The binder covers a patch on a response regulator transcription factor from unclassified Cyanobacteriota, where a largely hydrophobic helical face meets a loop and the start of another helix. The structures are computed rather than measured, and so is every effect on binding.

Target sequence, possibly one domain of the protein: MVIEDKSASVATIRVLIVEDSSVVRLGIRKILENFGGVSVVAECETGEEGLKLYEAHEPDVVLMDISLPGISGLECTKAILEQWPDAKIVVLTSSQEEDLVYEAVQCGANSFCTKNVDAETLYHVLKSSVEGGAWFDPSVATNVLSKLKSSGGQAKPSEEMEYYLNKLTDRETVALKLLTEGRNNNEIAQEMFISVHTAKVYVTNIISKLEVESRTQAALKALKLGMVRQ

Starting minibinder, 85 residues: MSDERIEELLDRFIKVLAKRLNVSEIFKFMEKFDEIVEEVNSETDDDEEQFELFAERFKEELKEFFGDDDENLKIIIEVFEEAIR

The two are predicted to dock like this:
């Protein structure tokens, strides 16, 4: 008799790594395998290979370096999300790739880490993202907000904030705050004393009402407009 | 040095380092590790000589990476010495 699954009923998370440095890929794999509950099912060094491996392996999450040479991780992110809109993509980036991060947010990537993150935090962000969490390294969030400010708006932030806040219910506003704090749907459900299904509905309604395409964009828009306080 | 031996050493090191270093520091460690493996492999084709050169050079590199009196250095050197026995 084999008693391998007597712990929590959590399945092993299947990860695809897309990163052009073999040393970095190996380091990431070793870090994730050390914490357990994660299996790197495929690795590649190009976006083109990443798209093929995503289809072949159907991973739970992609750890994506958006600074890949050539077509880049941005193009791979776009292609995956166009074909698999529910794909979970965690960006791992250097602080010098600010314009690429903004573009990845626009494409629908879930979470954004810099390479200065400690190994345990990377592991937790990856696990949370599998269940729909959206996490931003503070340095990344600041950079993206800076780019949004320079784009020039047709309306002042306070006017736009009021427009969107008036569209949300009180419960949706609470869910939005939790979403901006990086909570996944299970955590939102737990904190609001609702089912996970109801939490998913709130997040879907928030995405629609904020006129964005993803929970990551919803979180970023809410932070940009000051709709929530941290 | 064989790929299997390299993988085993890295597994042992990362088990310790993941609790003590951030991702960037681990990547720098990995770069030094790989650099020395490449140097040793380019200098000789004999597996035993490659390993002996690697062991000597990497131990010195660990001292530089952590500093002579760092507690992490002592732990990592002990892990390394257990792995090469």
């Amino acid at each position: 008799m084999v008693i391998e699954d007597k712990s929590a009923s959590v399945a092993t998370i299947r990860v695809l790594i897309v990163e052009d440095s073999s040393v970095v890929r190996l380091g990431i794999r070793k870090i994730l395998e050390n914490f357990g509950g994660v299996s790197v099912v495929a690795e590649c060094e190009t976006g083109e290979e990443g798209l093929k491996l995503y289809e072949a392996h159907e991973p739970d999450v992609v750890l994506m370096d958006i600074s890949l040479p050539g077509i880049s991780g941005l193009e791979c992110t776009k292609a995956i999300l166009e074909q698999w809109p529910d794909a979970k993509i965690v960006v791992l980036t250097s602080s010098q790739e600010e314009d690429l991060v903004y573009e990845a947010v626009q494409c629908g990537a879930n979470s954004f880490c810099t390479k200065n993150v400690d190994a345990e935090t990377l592991y937790h962000v990856l696990k949370s993202s599998v269940e729909g969490g959206a996490w931003f390294d503070p340095s990344v969030a600041t950079n993206v907000l800076s780019k949004l400010k320079s784009s020039g708006g047709q309306a002042k932030p306070s006017e736009e904030m009021e427009y969107y806040l008036n569209k949300l219910t009180d419960r949706e506003t609470v869910a939005l705050k939790l979403l901006t704090e990086g909570r996944n749907n299970n955590e939102i459900a737990q904190e609001m004393f609702i089912s996970v299904h109801t939490a998913k509905v709130y997040v879907t309604n928030i995405i629609s009402k904020l006129e964005v395409e993803s929970r990551t964009q919803a979180a970023l828009k809410a932070l940009k407009l000051g709709m929530v306080r941290q | 040095m064989s790929d299997e031996r390299i993988e085993e050493l890295l597994d042992r090191f990362i088990k310790v380092l993941a609790k003590r270093l951030n991702v960037s520091e681990i990547f720098k460690f990995m770069e030094k590790f790989d650099e020395i493996v490449e140097e040793v492999n380019s200098e000789t084709d004999d597996d035993e000589e490659q390993f002996e050169l690697f062991a000597e050079r990497f131990k010195e590199e660990l001292k530089e990476f952590f500093g002579d009196d760092d507690e992490n250095l002592k732990i990592i050197i002990e892990v390394f010495e257990e792995a090469i026995r």

At the outset, binder helix 1 lies against target Leu26, Arg29, Lys30 and Ile31. Binder helix 2 spans the same target helix and reaches the loop from Lys115 to Asp118. Each round makes replacements in the template, the best design so far, and is compared with it.

## Round 1

The paired replacement Lys15→His + Phe27→Tyr in the binder is predicted to weaken binding. Binder Lys15 only grazes target Asn34, whereas Phe27 nestles among target Val24, Gly27, Ile28 and Lys115. The variant cannot be placed reliably. A hydroxyl may suit this mostly nonpolar site poorly, but the two effects are not separated.

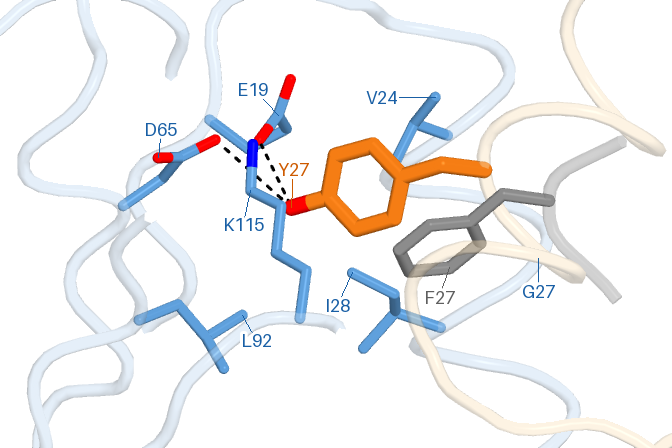
Phe27→Tyr near target Val24, Gly27, Ile28 and Lys115, with the old side chain gray, the new one orange and target residues blue. Only one of the repeated predictions is pictured each time, with dashes for its possible hydrogen bonds; the text follows the consensus of the predictions, so the two can differ.

## Round 2

Within the binder, Val23→Leu greatly increases predicted affinity, and the variant becomes the template. At the start of helix 2, leucine keeps valine's packing against target Lys115, Val117 and Leu122 and its backbone hydrogen bond to Val117. It loses contact with target Ala119 but adds a backbone bond to Lys115. The longer side chain, branching farther from the backbone, may seat this segment better against the loop.

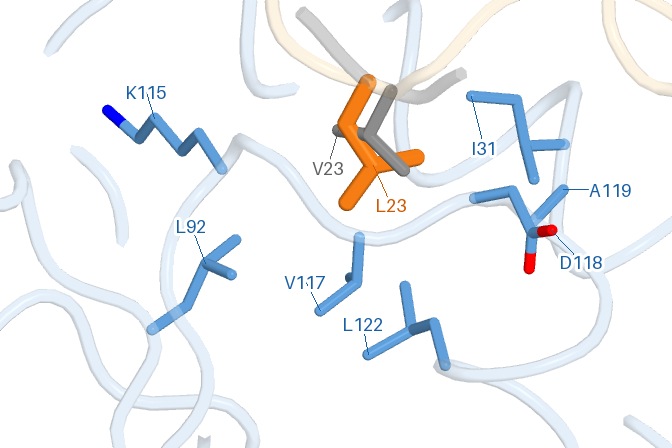
Val23→Leu among target Lys115, Val117, Ala119 and Leu122.

## Round 3

In terms of modelled binding, Lys15→Phe leaves the binder on par with the template, which is kept. Both side chains merely brush target Asn34 from helix 1, so the ring apparently finds little surface to bury.

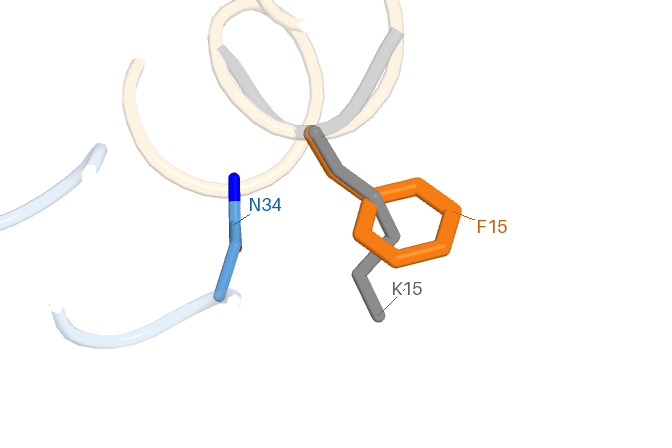
Lys15→Phe beside target Asn34.

## Round 4

The Ser24→Gly variant is expected to bind about as strongly, and is not adopted. Glycine gives up serine's packing against target Lys115 but retains the backbone hydrogen bond to it, which requires no side chain.

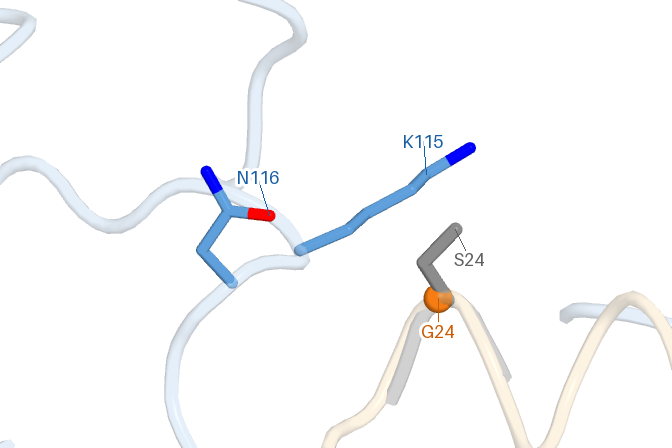
Ser24→Gly beside target Lys115 and Asn116.

## Round 5

The two-helix replacement Ala18→Ser + Glu31→Gln leaves predicted binding about as it is, and the template stands. Binder residue 18 still skims target Ala119, now also Asn34, and residue 31 still skims target Val23. Such peripheral positions seem to tolerate modest changes in polarity.

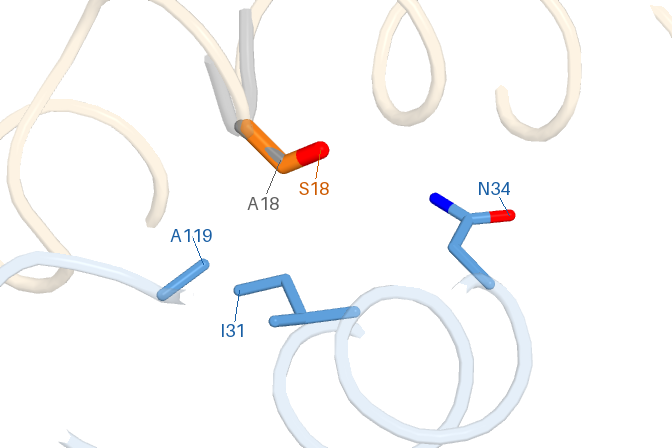
Ala18→Ser near target Ile31, Asn34 and Ala119.

## Round 6

The Ile14→Val + Ile75→Ala change decreases computed affinity and is dropped. Binder Val14 still meets target Lys30 and Ile31, with one carbon fewer. Position 75, in helix 4, has no persistent target contact either way. Thinner interface packing or a less well supported binder fold could each be responsible.

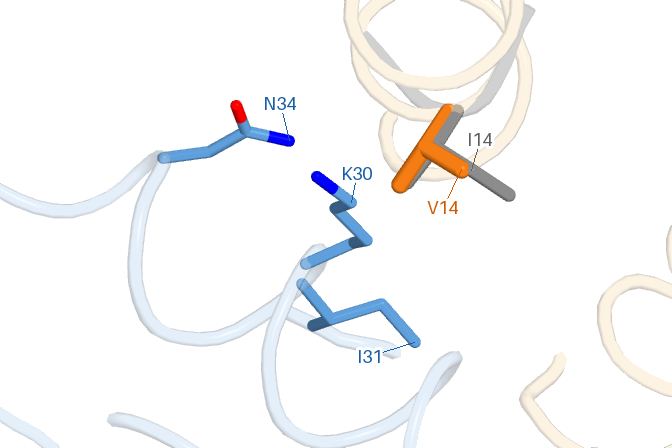
Ile14→Val near target Lys30, Ile31 and Asn34.

## Round 7

For predicted binding, Asp11→Gln + Leu21→Asn makes the binder far inferior to the template. Binder Asp11 forms a salt bridge with target Lys30, and loop residue Leu21 lightly touches target Asp118. No dependable pose emerges for the variant. Neutral glutamine cannot keep the charge pair, and asparagine may disturb the loop leading into helix 2.

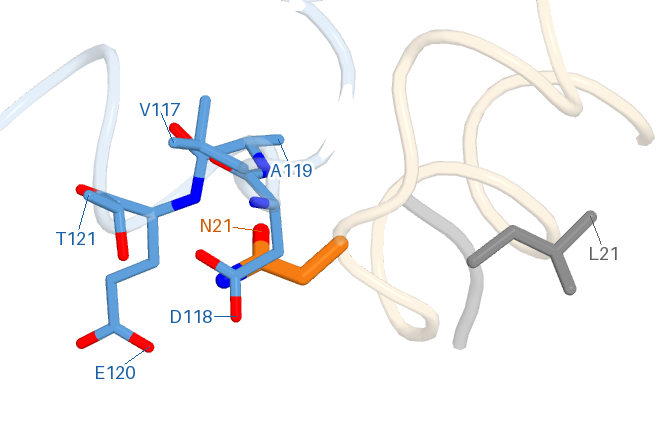
Leu21→Asn, overlaid on the template's pose, near target Val117, Asp118 and Ala119.

## Round 8

The Ile36→Thr variant is predicted to bind about as strongly, and is not retained. Neither side chain at this helix 2 position steadily contacts the target, which probably explains the indifference.

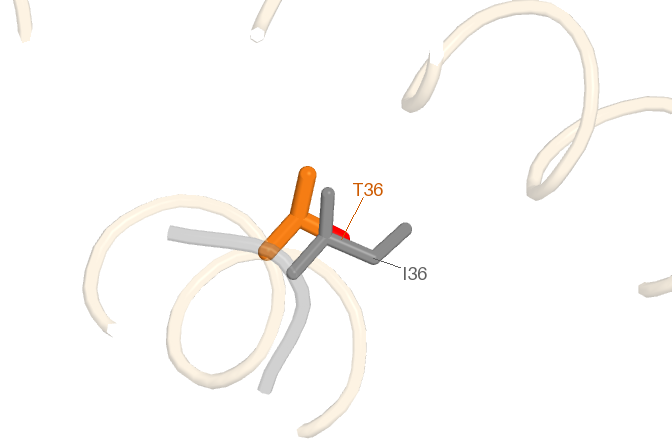
Ile36→Thr, with no target residue close enough to draw.

## Round 9

The helix 2 replacement Leu23→Met weakens modelled binding, so leucine stays. Methionine keeps contact with target Val117 and Leu122 and reaches Ile31, but loses both the packing and the backbone bond with Lys115. Binder Ser24 also stops packing against that lysine. A flexible, unbranched chain may hold the target loop less snugly.

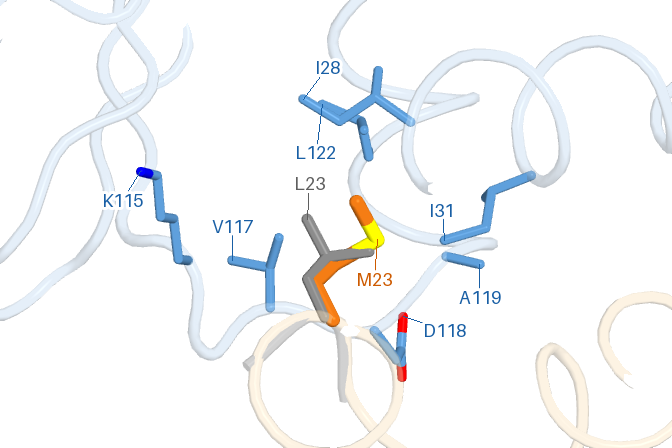
Leu23→Met among target Ile31, Lys115, Val117 and Leu122.

## Round 10

Within the binder, Glu31→Lys does not appreciably alter predicted affinity, and the template is unchanged. Either residue makes only glancing contact with target Val23, and the tolerated charge reversal suggests that no important ion pair is involved.

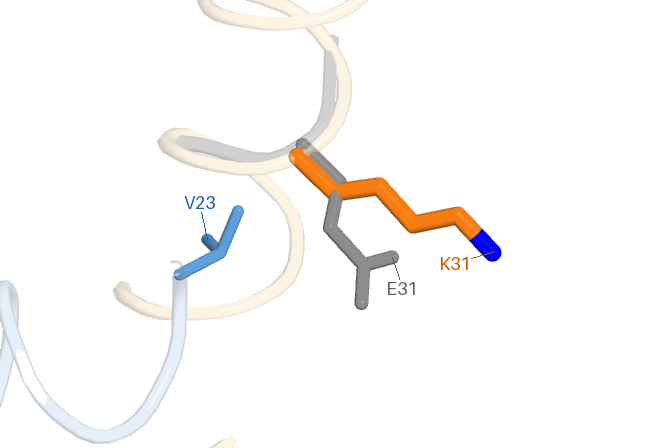
Glu31→Lys beside target Val23.

## Round 11

In computed binding, Leu23→Trp + Glu31→Ile puts the binder far below the template. Binder Leu23 fits against target Lys115, Val117 and Leu122, while Glu31 is peripheral. The variant has no trustworthy placement. The indole may be too bulky for leucine's site, although a contribution from isoleucine cannot be excluded.

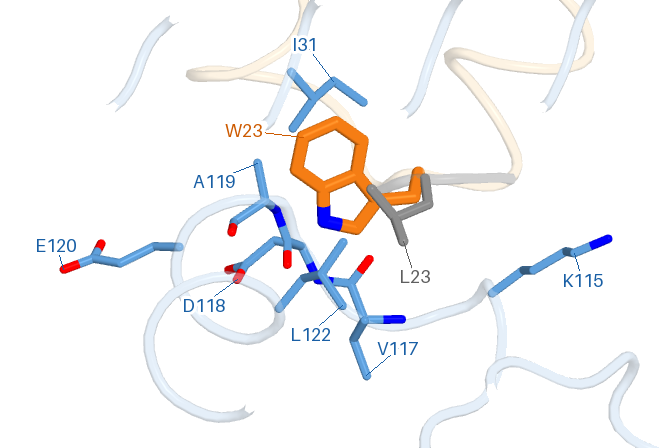
Leu23→Trp, overlaid on the template's pose, among target Lys115, Val117 and Leu122.

## Round 12

The Leu23→Trp + Ser24→Asn variant is expected to bind much less strongly. Both original residues form backbone bonds with target Lys115, and the variant's contacts cannot be assigned with confidence. Tryptophan's recurrence with a different partner supports crowding as the cause, without isolating it.

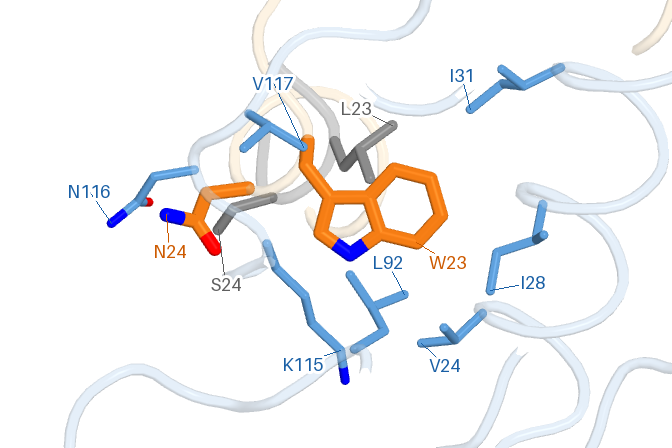
Leu23→Trp + Ser24→Asn, overlaid on the template's pose, near target Leu92, Lys115, Asn116 and Val117.

## Round 13

The helix 1 replacement Ile14→Glu + Lys15→Asp sharply weakens predicted binding. Binder Ile14 rests on target Lys30 and Ile31, with Lys15 at the rim near Asn34. The variant finds no convincing pose. Burying a carboxylate against target Ile31 would plausibly be costly, and two more acids might also destabilize this already acidic helix.

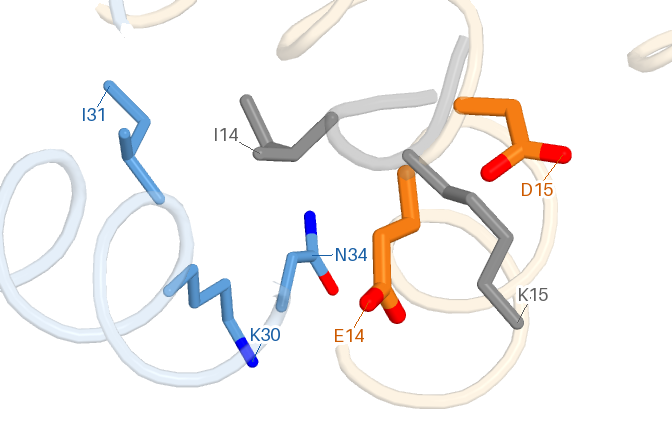
Ile14→Glu + Lys15→Asp, overlaid on the template's pose, near target Lys30, Ile31 and Asn34.

## Round 14

The Leu21→Phe + Phe27→Asn change greatly decreases modelled affinity. Binder residue 21 remains marginal, brushing target Asp118 and now Ala119. Binder Asn27 keeps only target Val24, losing the ring's contacts with Gly27, Ile28 and Lys115, and binder Leu23 loses its backbone bond to that lysine. The lost aromatic packing is the likelier cause, though neither replacement is tested alone.

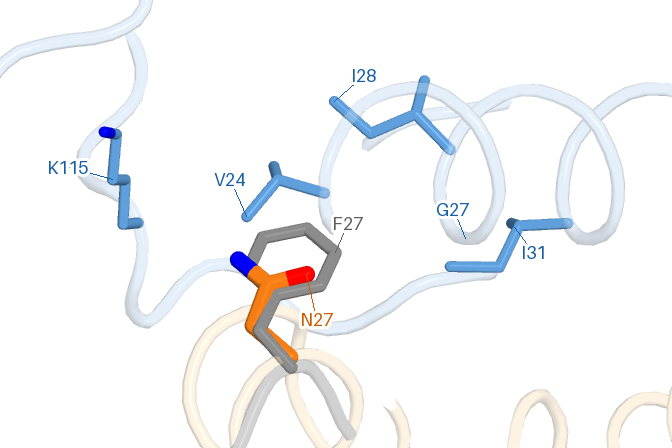
Phe27→Asn near target Val24, Gly27, Ile28 and Lys115.

## Round 15

Leu23→Ile + Met30→Ala is predicted to make the binder far inferior to the template. Binder Leu23 holds the target loop, and Met30 covers target Leu26 and Gly27. The variant's binding mode is unresolved. Isoleucine restores valine's branching next to the backbone, while alanine removes most of a packing side chain, so helix 2 may be loosened at two points.

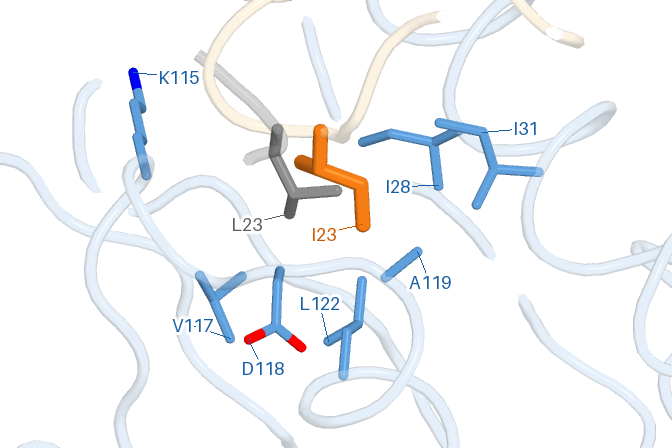
Leu23→Ile among target Ile31, Lys115, Val117 and Leu122.

## Round 16

The Ser24→Glu + Asp34→Leu variant is predicted to bind more strongly and becomes the template. Like serine, binder Glu24 packs against target Lys115 and bonds to its backbone, while residue 34 still only grazes target Val23. These contacts do not explain the gain. Attraction between glutamate and lysine, or a less polar neighbor for the valine, might contribute.

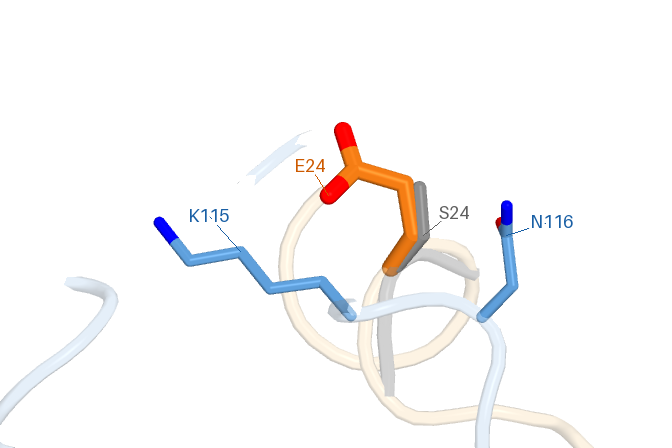
Ser24→Glu beside target Lys115 and Asn116.

## Round 17

The helix 1 replacement Leu10→Phe weakens computed binding and is discarded. Leucine leans on target Lys30, whereas phenylalanine contacts target Leu26 instead. The Lys30 contact also disappears in round 8 without evident cost, so the ring's bulk or shape may be the problem.

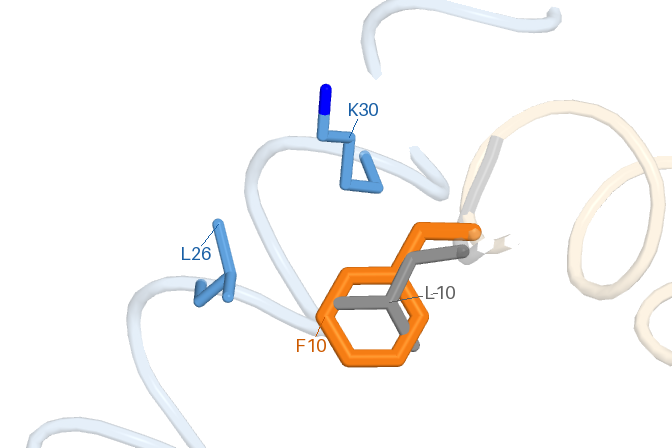
Leu10→Phe near target Leu26 and Lys30.

## Round 18

Within the binder, Ala18→Ser + Asn22→Lys leaves expected affinity essentially unaltered, and is not carried forward. Binder Ser18 stays peripheral. Loop residue 22 extends its packing from target Asn116 to Val117 and Asp118, while binder Leu23 loses its backbone bond to target Lys115. These changes may offset each other, or each may matter little.

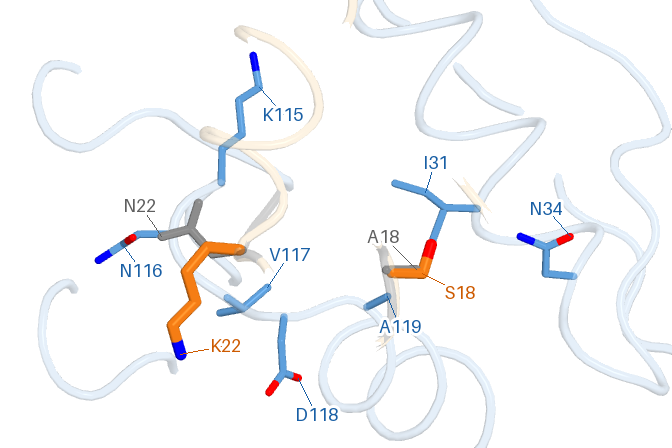
Ala18→Ser + Asn22→Lys near target Asn34, Asn116, Val117, Asp118 and Ala119.

## The final design and the target's preferences

The best design comes from round 16 and carries Val23→Leu + Ser24→Glu + Asp34→Leu. Its interface is confidently modelled, and its predicted binding is far better than at the start.

Final sequence: MSDERIEELLDRFIKVLAKRLNLEEIFKFMEKFLEIVEEVNSETDDDEEQFELFAERFKEELKEFFGDDDENLKIIIEVFEEAIR

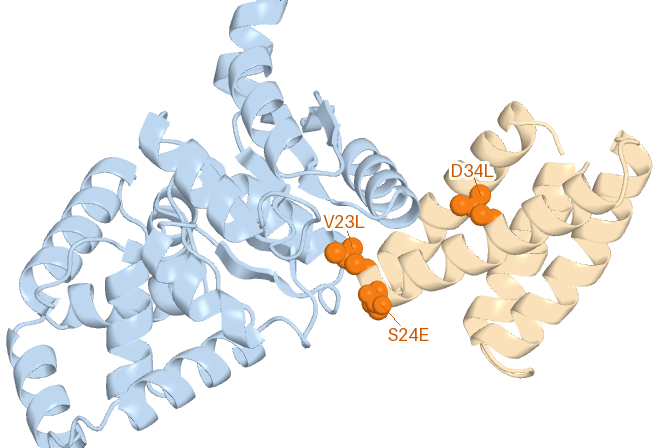
The final complex, with the target pale blue, the binder pale orange and side chains that differ from the start as orange spheres.

The predictions favor leucine at binder position 23, over valine or methionine. In the final complex it packs against target Leu92, Lys115, Val117, Ala119 and Leu122, while the backbone of binder residues 23 and 24 hydrogen-bonds to the target loop. They also favor keeping nonpolar binder Ile14, Phe27 and Met30 against the target helix, though that evidence comes from paired replacements. Binder Ile26 adds packing on target Ile31, and binder Leu10 and the acidic Glu7 and Asp11 engage target Lys30. Binder Glu24 and Leu34 are favored as a pair.

Binder positions 15, 18, 22, 31 and 36 accept some variation. The predictions argue against phenylalanine at 10 and, with less certain attribution, against tryptophan or isoleucine at 23, more polar residues at 27, a smaller or charged residue at 14, truncation at 30 and loss of the charge at 11.